Interviewer: A tryptophan sits on a strand of the ribosomal silencing factor RsfS from Alphaproteobacteria, in the site our 94-residue minibinder addresses.

The target is: MVDLVETSLDDDKAEDITVIALAGKSSIAEYMVIASGRSSRQVGAMADHLAEKLKALGLGVTVEGKAAGDWVLLDAGDVVVHLFRPEVRAFYNLEKMWGVAPPARAMAPSAGSFAPTPA

The starting binder is: SDELFGKQVMILFKRDADGKLTARISIPSEKVAKIAKHAKKLAEKAIEEKGKDDLNAFLLFQFYRDANGEPKANMYSPSKGKPSETFTLAELLQ

This is the structural model for those sequences.
Amino acid sequence: MVDLVETSLDDDKAEDITVIALAGKSSIAEYMVIASGRSSRQVGAMADHLAEKLKALGLGVTVEGKAAGDWVLLDAGDVVVHLFRPEVRAFYNLEKMWGVAPPARAMAPSAGSFAPTPA
Amino acid sequence: SDELFGKQVMILFKRDADGKLTARISIPSEKVAKIAKHAKKLAEKAIEEKGKDDLNAFLLFQFYRDANGEPKANMYSPSKGKPSETFTLAELLQ
């Protein structure tokens, strides 16, 4: 399931795909997947394509937030997917809850920073 | 206390085969369980008013102290973007 999710998002040119294994951390899901889209339209398209693929596997999937397209949740049971505009991803910072650093692109610069530090 | 301030709590609602709501929580604690109970009441009320297909299944609570030092939480969901409601911590723990 996670491989299908990652492949679908990658095919749709999602940015900064992050997969978090939640075993031993939370009962929310087995995996949480977080990714960014450059526009609300791309976020919506990614959500539509992913929901179609999951439904084709016979999975119950629920979709929330698609109309606004700045934060879309897909709940496929064992995998929960969050699709964000980058600025919205930075605001909610869901990765922090699990001890995962958000991608550098989604982080707001702190006071006194002039340029991002390369990896 | 559980040191919720500056942290986030996620609640994800699922339906069982009978259509009953169950909640999955990001942090297993007594305070978060009380918050989930309150949030379940809100979800059940929304179902009565909006119908099954408009359920906000995912809730994110961000905890902070306001300018007067009072403990507060903002509640967010994907369908709303900005907080749809702000609570005192006391309200959530009733």

How do they meet?

Designer: Binder Phe58, Leu60 and Pro78 gather around that tryptophan, Trp71, while binder Lys14 pairs with target Asp75. Every structure and binding outcome here is a computer prediction, with nothing measured. Each round edits the baseline, the best binder so far.

Interviewer: What does Gln8Pro/Ser77Glu do?

Designer: It is disfavored by the calculation. On the binder's first strand, Gln8 hydrogen-bonds to the backbone of target Tyr92. Proline keeps contact with target Met97 but loses that bond, a plausible cost, though the edits are not separated. Loop position 77 only grazes target Trp71 either way.

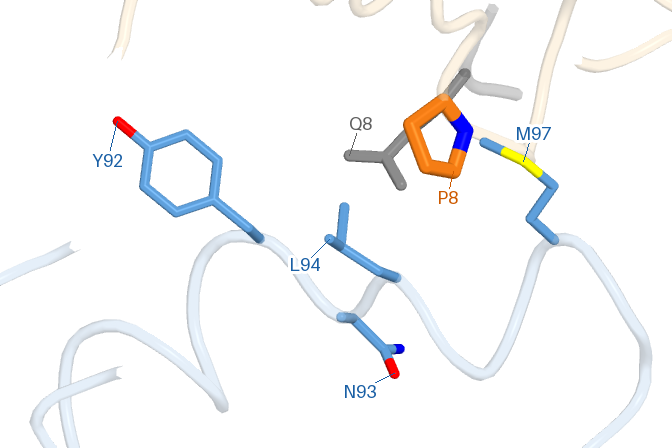
Gln8Pro near target Tyr92, Leu94 and Met97, with the old side chain gray, the new orange and target residues blue. Here and below, any dashes link polar atoms that lie close in one sampled model; the text goes by what most predictions agree on, which may be fewer bonds.

Interviewer: And Phe58Gln/Ser79Tyr?

Designer: The modelled interface deteriorates sharply, leaving no reliable placement. Phe58, on the binder's third strand, lies against target Trp71, Leu73 and His82, a largely hydrophobic patch that polar glutamine probably suits poorly. Added bulk at loop position 79 could also hurt.

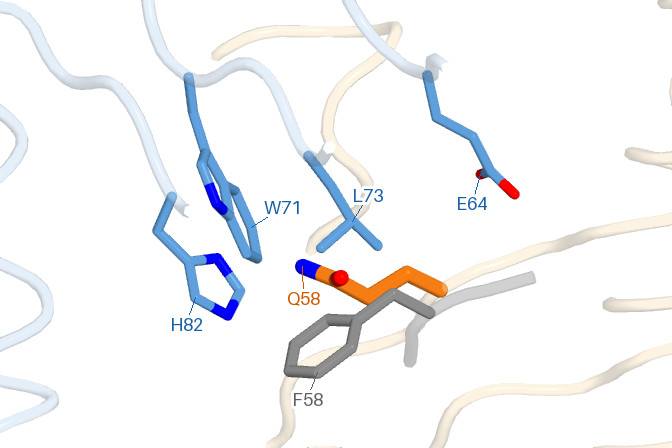
Phe58Gln beside target Glu64, Trp71, Leu73 and His82.

Interviewer: How about Ile25Tyr/Ser77Tyr?

Designer: The pair is predicted to be tolerated, without gain, so the baseline stays. Binder Tyr25 adds a backbone hydrogen bond to target Ser26, while Tyr77, like the serine, hardly reaches the target.

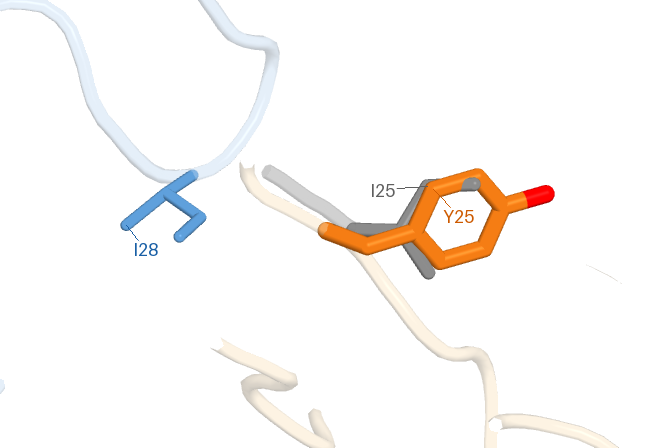
Ile25Tyr near target Ile28.

Interviewer: What comes of Arg24Met/Pro78His?

Designer: It is strongly disfavored. Arg24, on the binder's second strand, normally rests against target Ser27 and Ile28, and binder Pro78 against target Glu64 and Trp71. The variant has no dependable arrangement, and either substitution could be responsible.

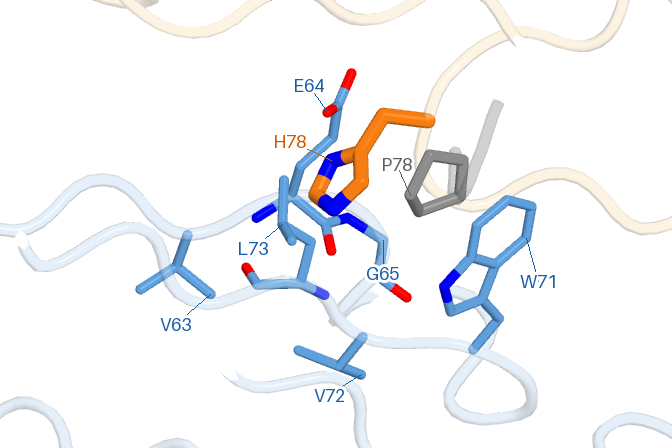
Pro78His overlaid on the earlier pose, near target Glu64 and Trp71.

Interviewer: And Met10Trp/Ser77Ile?

Designer: This is predicted to be very damaging, with no convincing complex. Binder Met10 nestles among target Met32, Leu94, Met97 and Trp98. A large, rigid ring may not fit where flexible methionine does, although Ile77 may contribute.

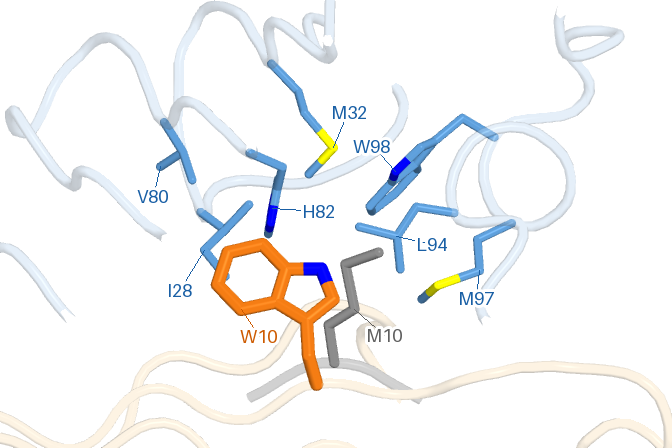
Met10Trp among target Met32, Leu94, Met97 and Trp98.

Interviewer: What about Asp2Glu/Phe58Leu?

Designer: The modelled interface improves, and both edits enter the baseline. Leu58 keeps the backbone hydrogen bond to target Glu64 and the packing against target Trp71 and Leu73, but lets go of His82. Binder Lys14 gains a bond to the backbone of target Ile28. Position 2 makes no lasting contact, so a smaller hydrophobe fitting better at 58 is the likelier explanation.

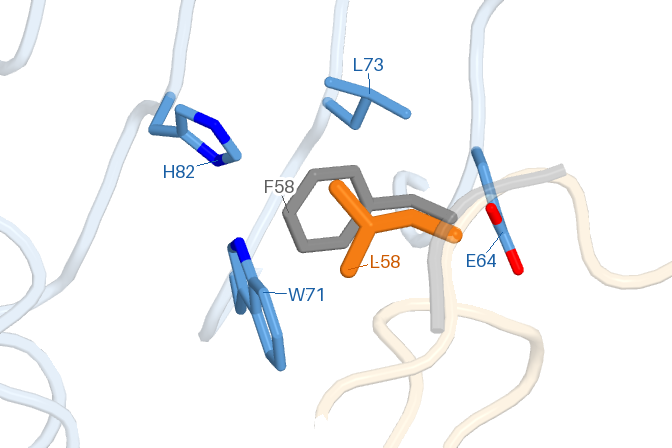
Phe58Leu beside target Glu64, Trp71, Leu73 and His82.

Interviewer: How does Asn56Tyr/Tyr76Leu/Ser77Leu/Pro83Asn fare?

Designer: The calculation heavily disfavors it and cannot place the binder with confidence. Tyr76, on the binder's fourth strand, had leaned on target Phe91 and Tyr92, while the other three only brushed the target. Lost aromatic packing is one suspect.

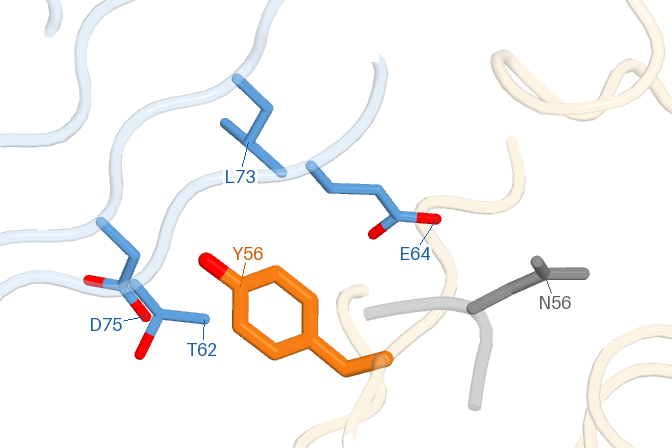
Asn56Tyr near target Thr62, Glu64, Leu73 and Asp75.

Interviewer: And Lys14Arg/Ile25Leu/Ile47Val/Ser84Val?

Designer: The prediction is essentially unchanged, and none is kept. Arg14 preserves the salt bridge to target Asp75 and the bonds to the target backbone at Ile28 and Gly77, suggesting either positive side chain serves. Leu25 retains its backbone bond, and positions 47 and 84 make no steady contact.

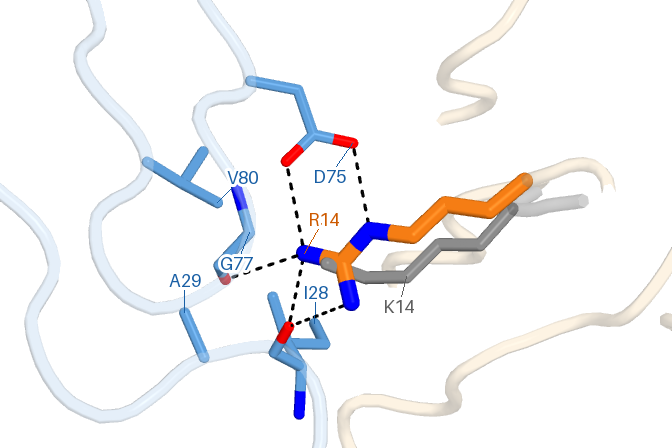
Lys14Arg near target Ile28, Asp75 and Gly77.

Interviewer: What happens with Lys14His/Ser26Met?

Designer: The modelled interface deteriorates badly, and no trustworthy pose remains. Histidine, shorter and mostly neutral, probably cannot sustain the salt bridge to target Asp75. Methionine may also crowd target Trp98, which the binder's small Ser26 touches.

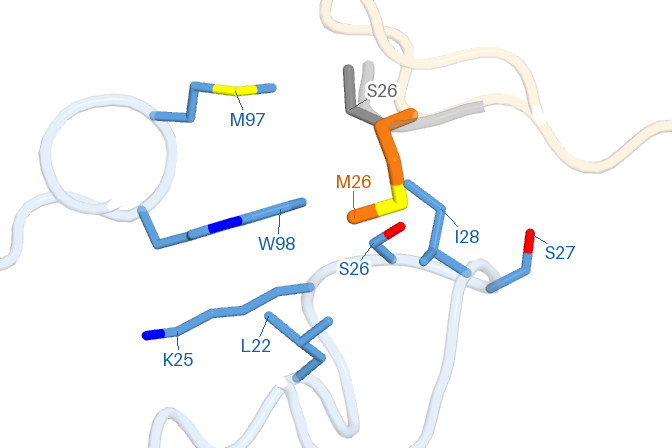
Ser26Met overlaid on the earlier pose, near target Ile28, Met97 and Trp98.

Interviewer: And Arg24Ser/Ser77Glu?

Designer: Severe damage is predicted, with the binder's position uncertain. Serine likely cannot replace Arg24's packing and hydrogen bond at the target's Ser27 loop, and Glu77 could repel target Glu64. The first round kept a pose with Glu77, which points tentatively toward position 24.

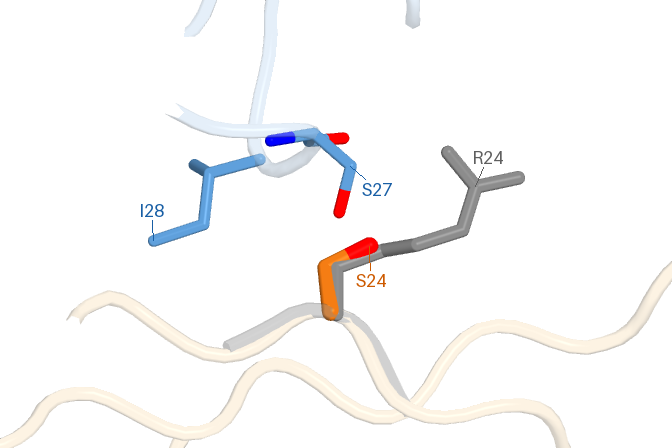
Arg24Ser overlaid on the earlier pose, near target Ser27 and Ile28.

Interviewer: What of Lys14Gly/Ile25Val/Ser26Glu/Tyr76Arg?

Designer: It is disfavored by a wide margin and yields no credible complex. Glycine removes the charge facing target Asp75, while Glu26 and Arg76 put charges where the binder met target aromatic rings. Any of these could matter.

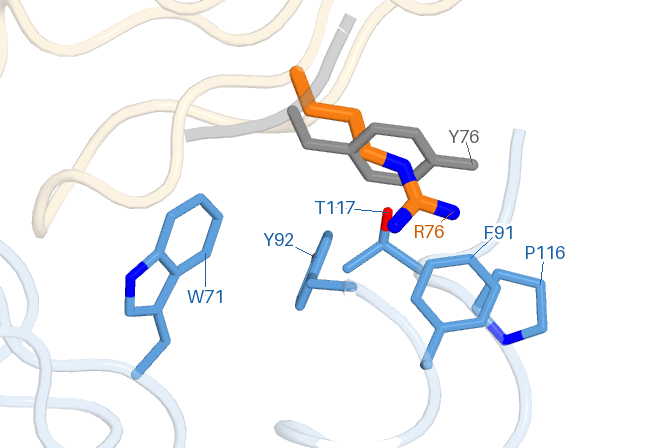
Tyr76Arg overlaid on the earlier pose, near target Trp71, Phe91 and Tyr92.

Interviewer: How does Leu58Ser/Gln62Leu do?

Designer: The calculation finds it highly damaging, with no settled pose. Binder Gln62 only skimmed target Phe91 and Tyr92, whereas Leu58 covered target Trp71 and Leu73. Together with the glutamine round, this suggests position 58 needs a hydrophobic side chain.

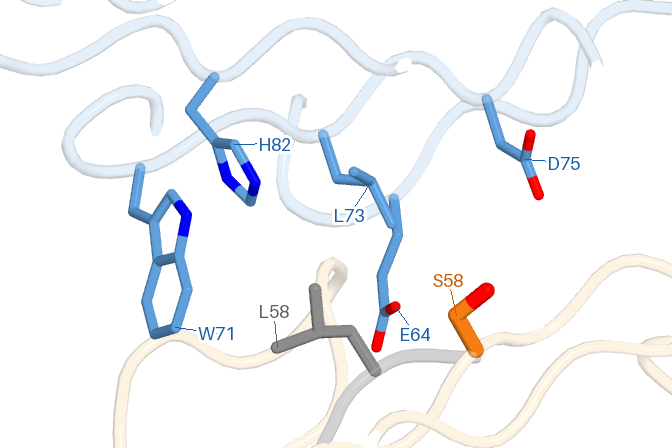
Leu58Ser overlaid on the earlier pose, near target Glu64, Trp71 and Leu73.

Interviewer: And Ile25Lys/Asn56Ser?

Designer: This pair is favored by the calculation and joins the baseline. Asn56 scarcely met the target, but Ser56 contacts and hydrogen-bonds to target Thr62. Position 25 loses its backbone bond. Binder Arg24 gains a salt bridge to target Asp75, while binder Lys14 gives up its bonds to the target backbone. The new polar contacts may outweigh the losses, but neither edit is isolated.

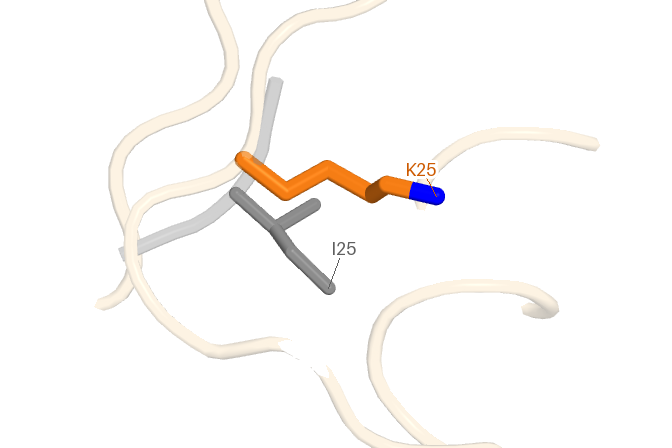
Ile25Lys, with no target residue close enough to be drawn.

Interviewer: What does Leu60Phe/Pro78Leu bring?

Designer: A large deterioration of the modelled interface, with no reliable docking. Binder Leu60 fits among target Trp71, Tyr92 and Leu94, and binder Pro78 flanks the same tryptophan. Enlarging both may overcrowd it.

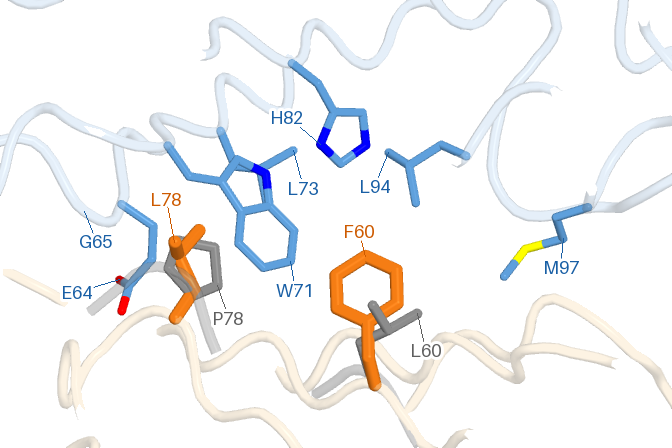
Leu60Phe and Pro78Leu near target Glu64, Trp71 and Leu94.

Interviewer: And Phe5Ile/Ile47Leu/Ala57Val/Leu59Phe?

Designer: These are predicted to be advantageous, and all four carry forward. Val57 presses against target Glu64, which alanine only grazed. Binder Ser77 gains a hydrogen bond to that glutamate, and binder Lys25 a backbone bond to target Ser27. The other three edits make no steady target contact, though they might adjust the binder's fold.

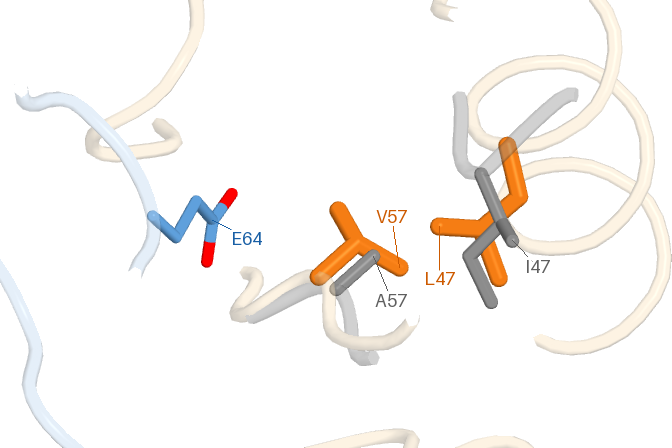
Ala57Val and Ile47Leu with target Glu64.

Interviewer: What about Lys25Ser/Ser84Leu?

Designer: The calculation disfavors it. Ser25 keeps the backbone bond to target Ser26 but loses the pairing with target Ser27, and binder Lys50 loses its salt bridge to target Glu64. Position 84 stays out of steady contact. Since position 25 bonds through its backbone, any side-chain effect is probably indirect.

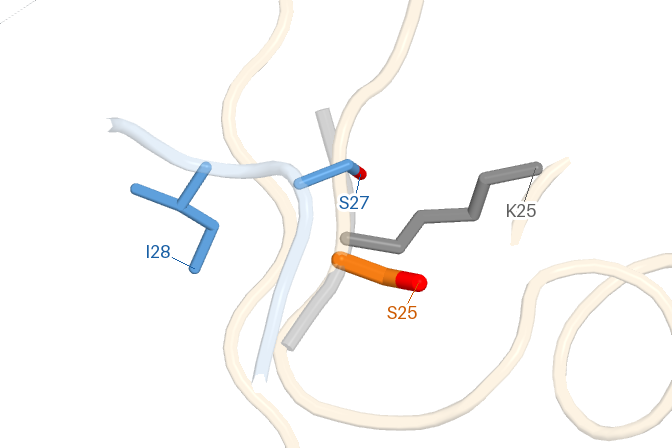
Lys25Ser near target Ser27 and Ile28.

Interviewer: Which design comes out best?

Designer: The one carrying Asp2Glu/Phe5Ile/Ile25Lys/Ile47Leu/Asn56Ser/Ala57Val/Phe58Leu/Leu59Phe. Its predicted binding is far better than the start's, and its interface is confidently modelled.

Its sequence is: SEELIGKQVMILFKRDADGKLTARKSIPSEKVAKIAKHAKKLAEKALEEKGKDDLSVLFLFQFYRDANGEPKANMYSPSKGKPSETFTLAELLQ

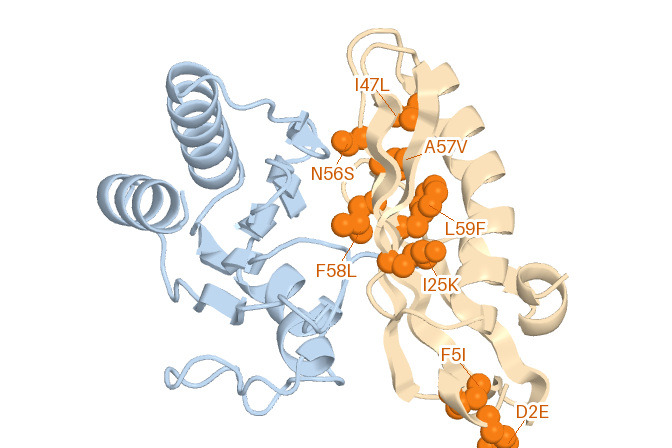
The whole final complex, target pale blue and binder pale orange, with side chains that differ from the start as orange spheres.

Interviewer: So what does this target want from a binder?

Designer: The predictions favor a hydrophobic center of moderate bulk. Binder Leu58, Leu60 and Pro78 surround target Trp71, flexible Met10 reaches target Met32, Leu94 and Met97, and aromatic Tyr76 meets target Phe91 and Tyr92.

Around that center, they favor long positive side chains at binder positions 14 and 24 for target Asp75, a small residue at 26 beside target Trp98, and backbone pairing from position 25 to target Ser27. Hydrogen bonds complete the rim, from binder Gln8 to the backbone of target Tyr92, from binder Ser56 to target Thr62, and from binder Ser77 and Ser79 to target Glu64, which binder Val57 also touches.

They disfavor designs with a polar residue at 58, extra bulk at 10, 60 or 78, no ring at 76, or no positive charge at 14 or 24. Because every round combines edits, each single-position preference remains an inference.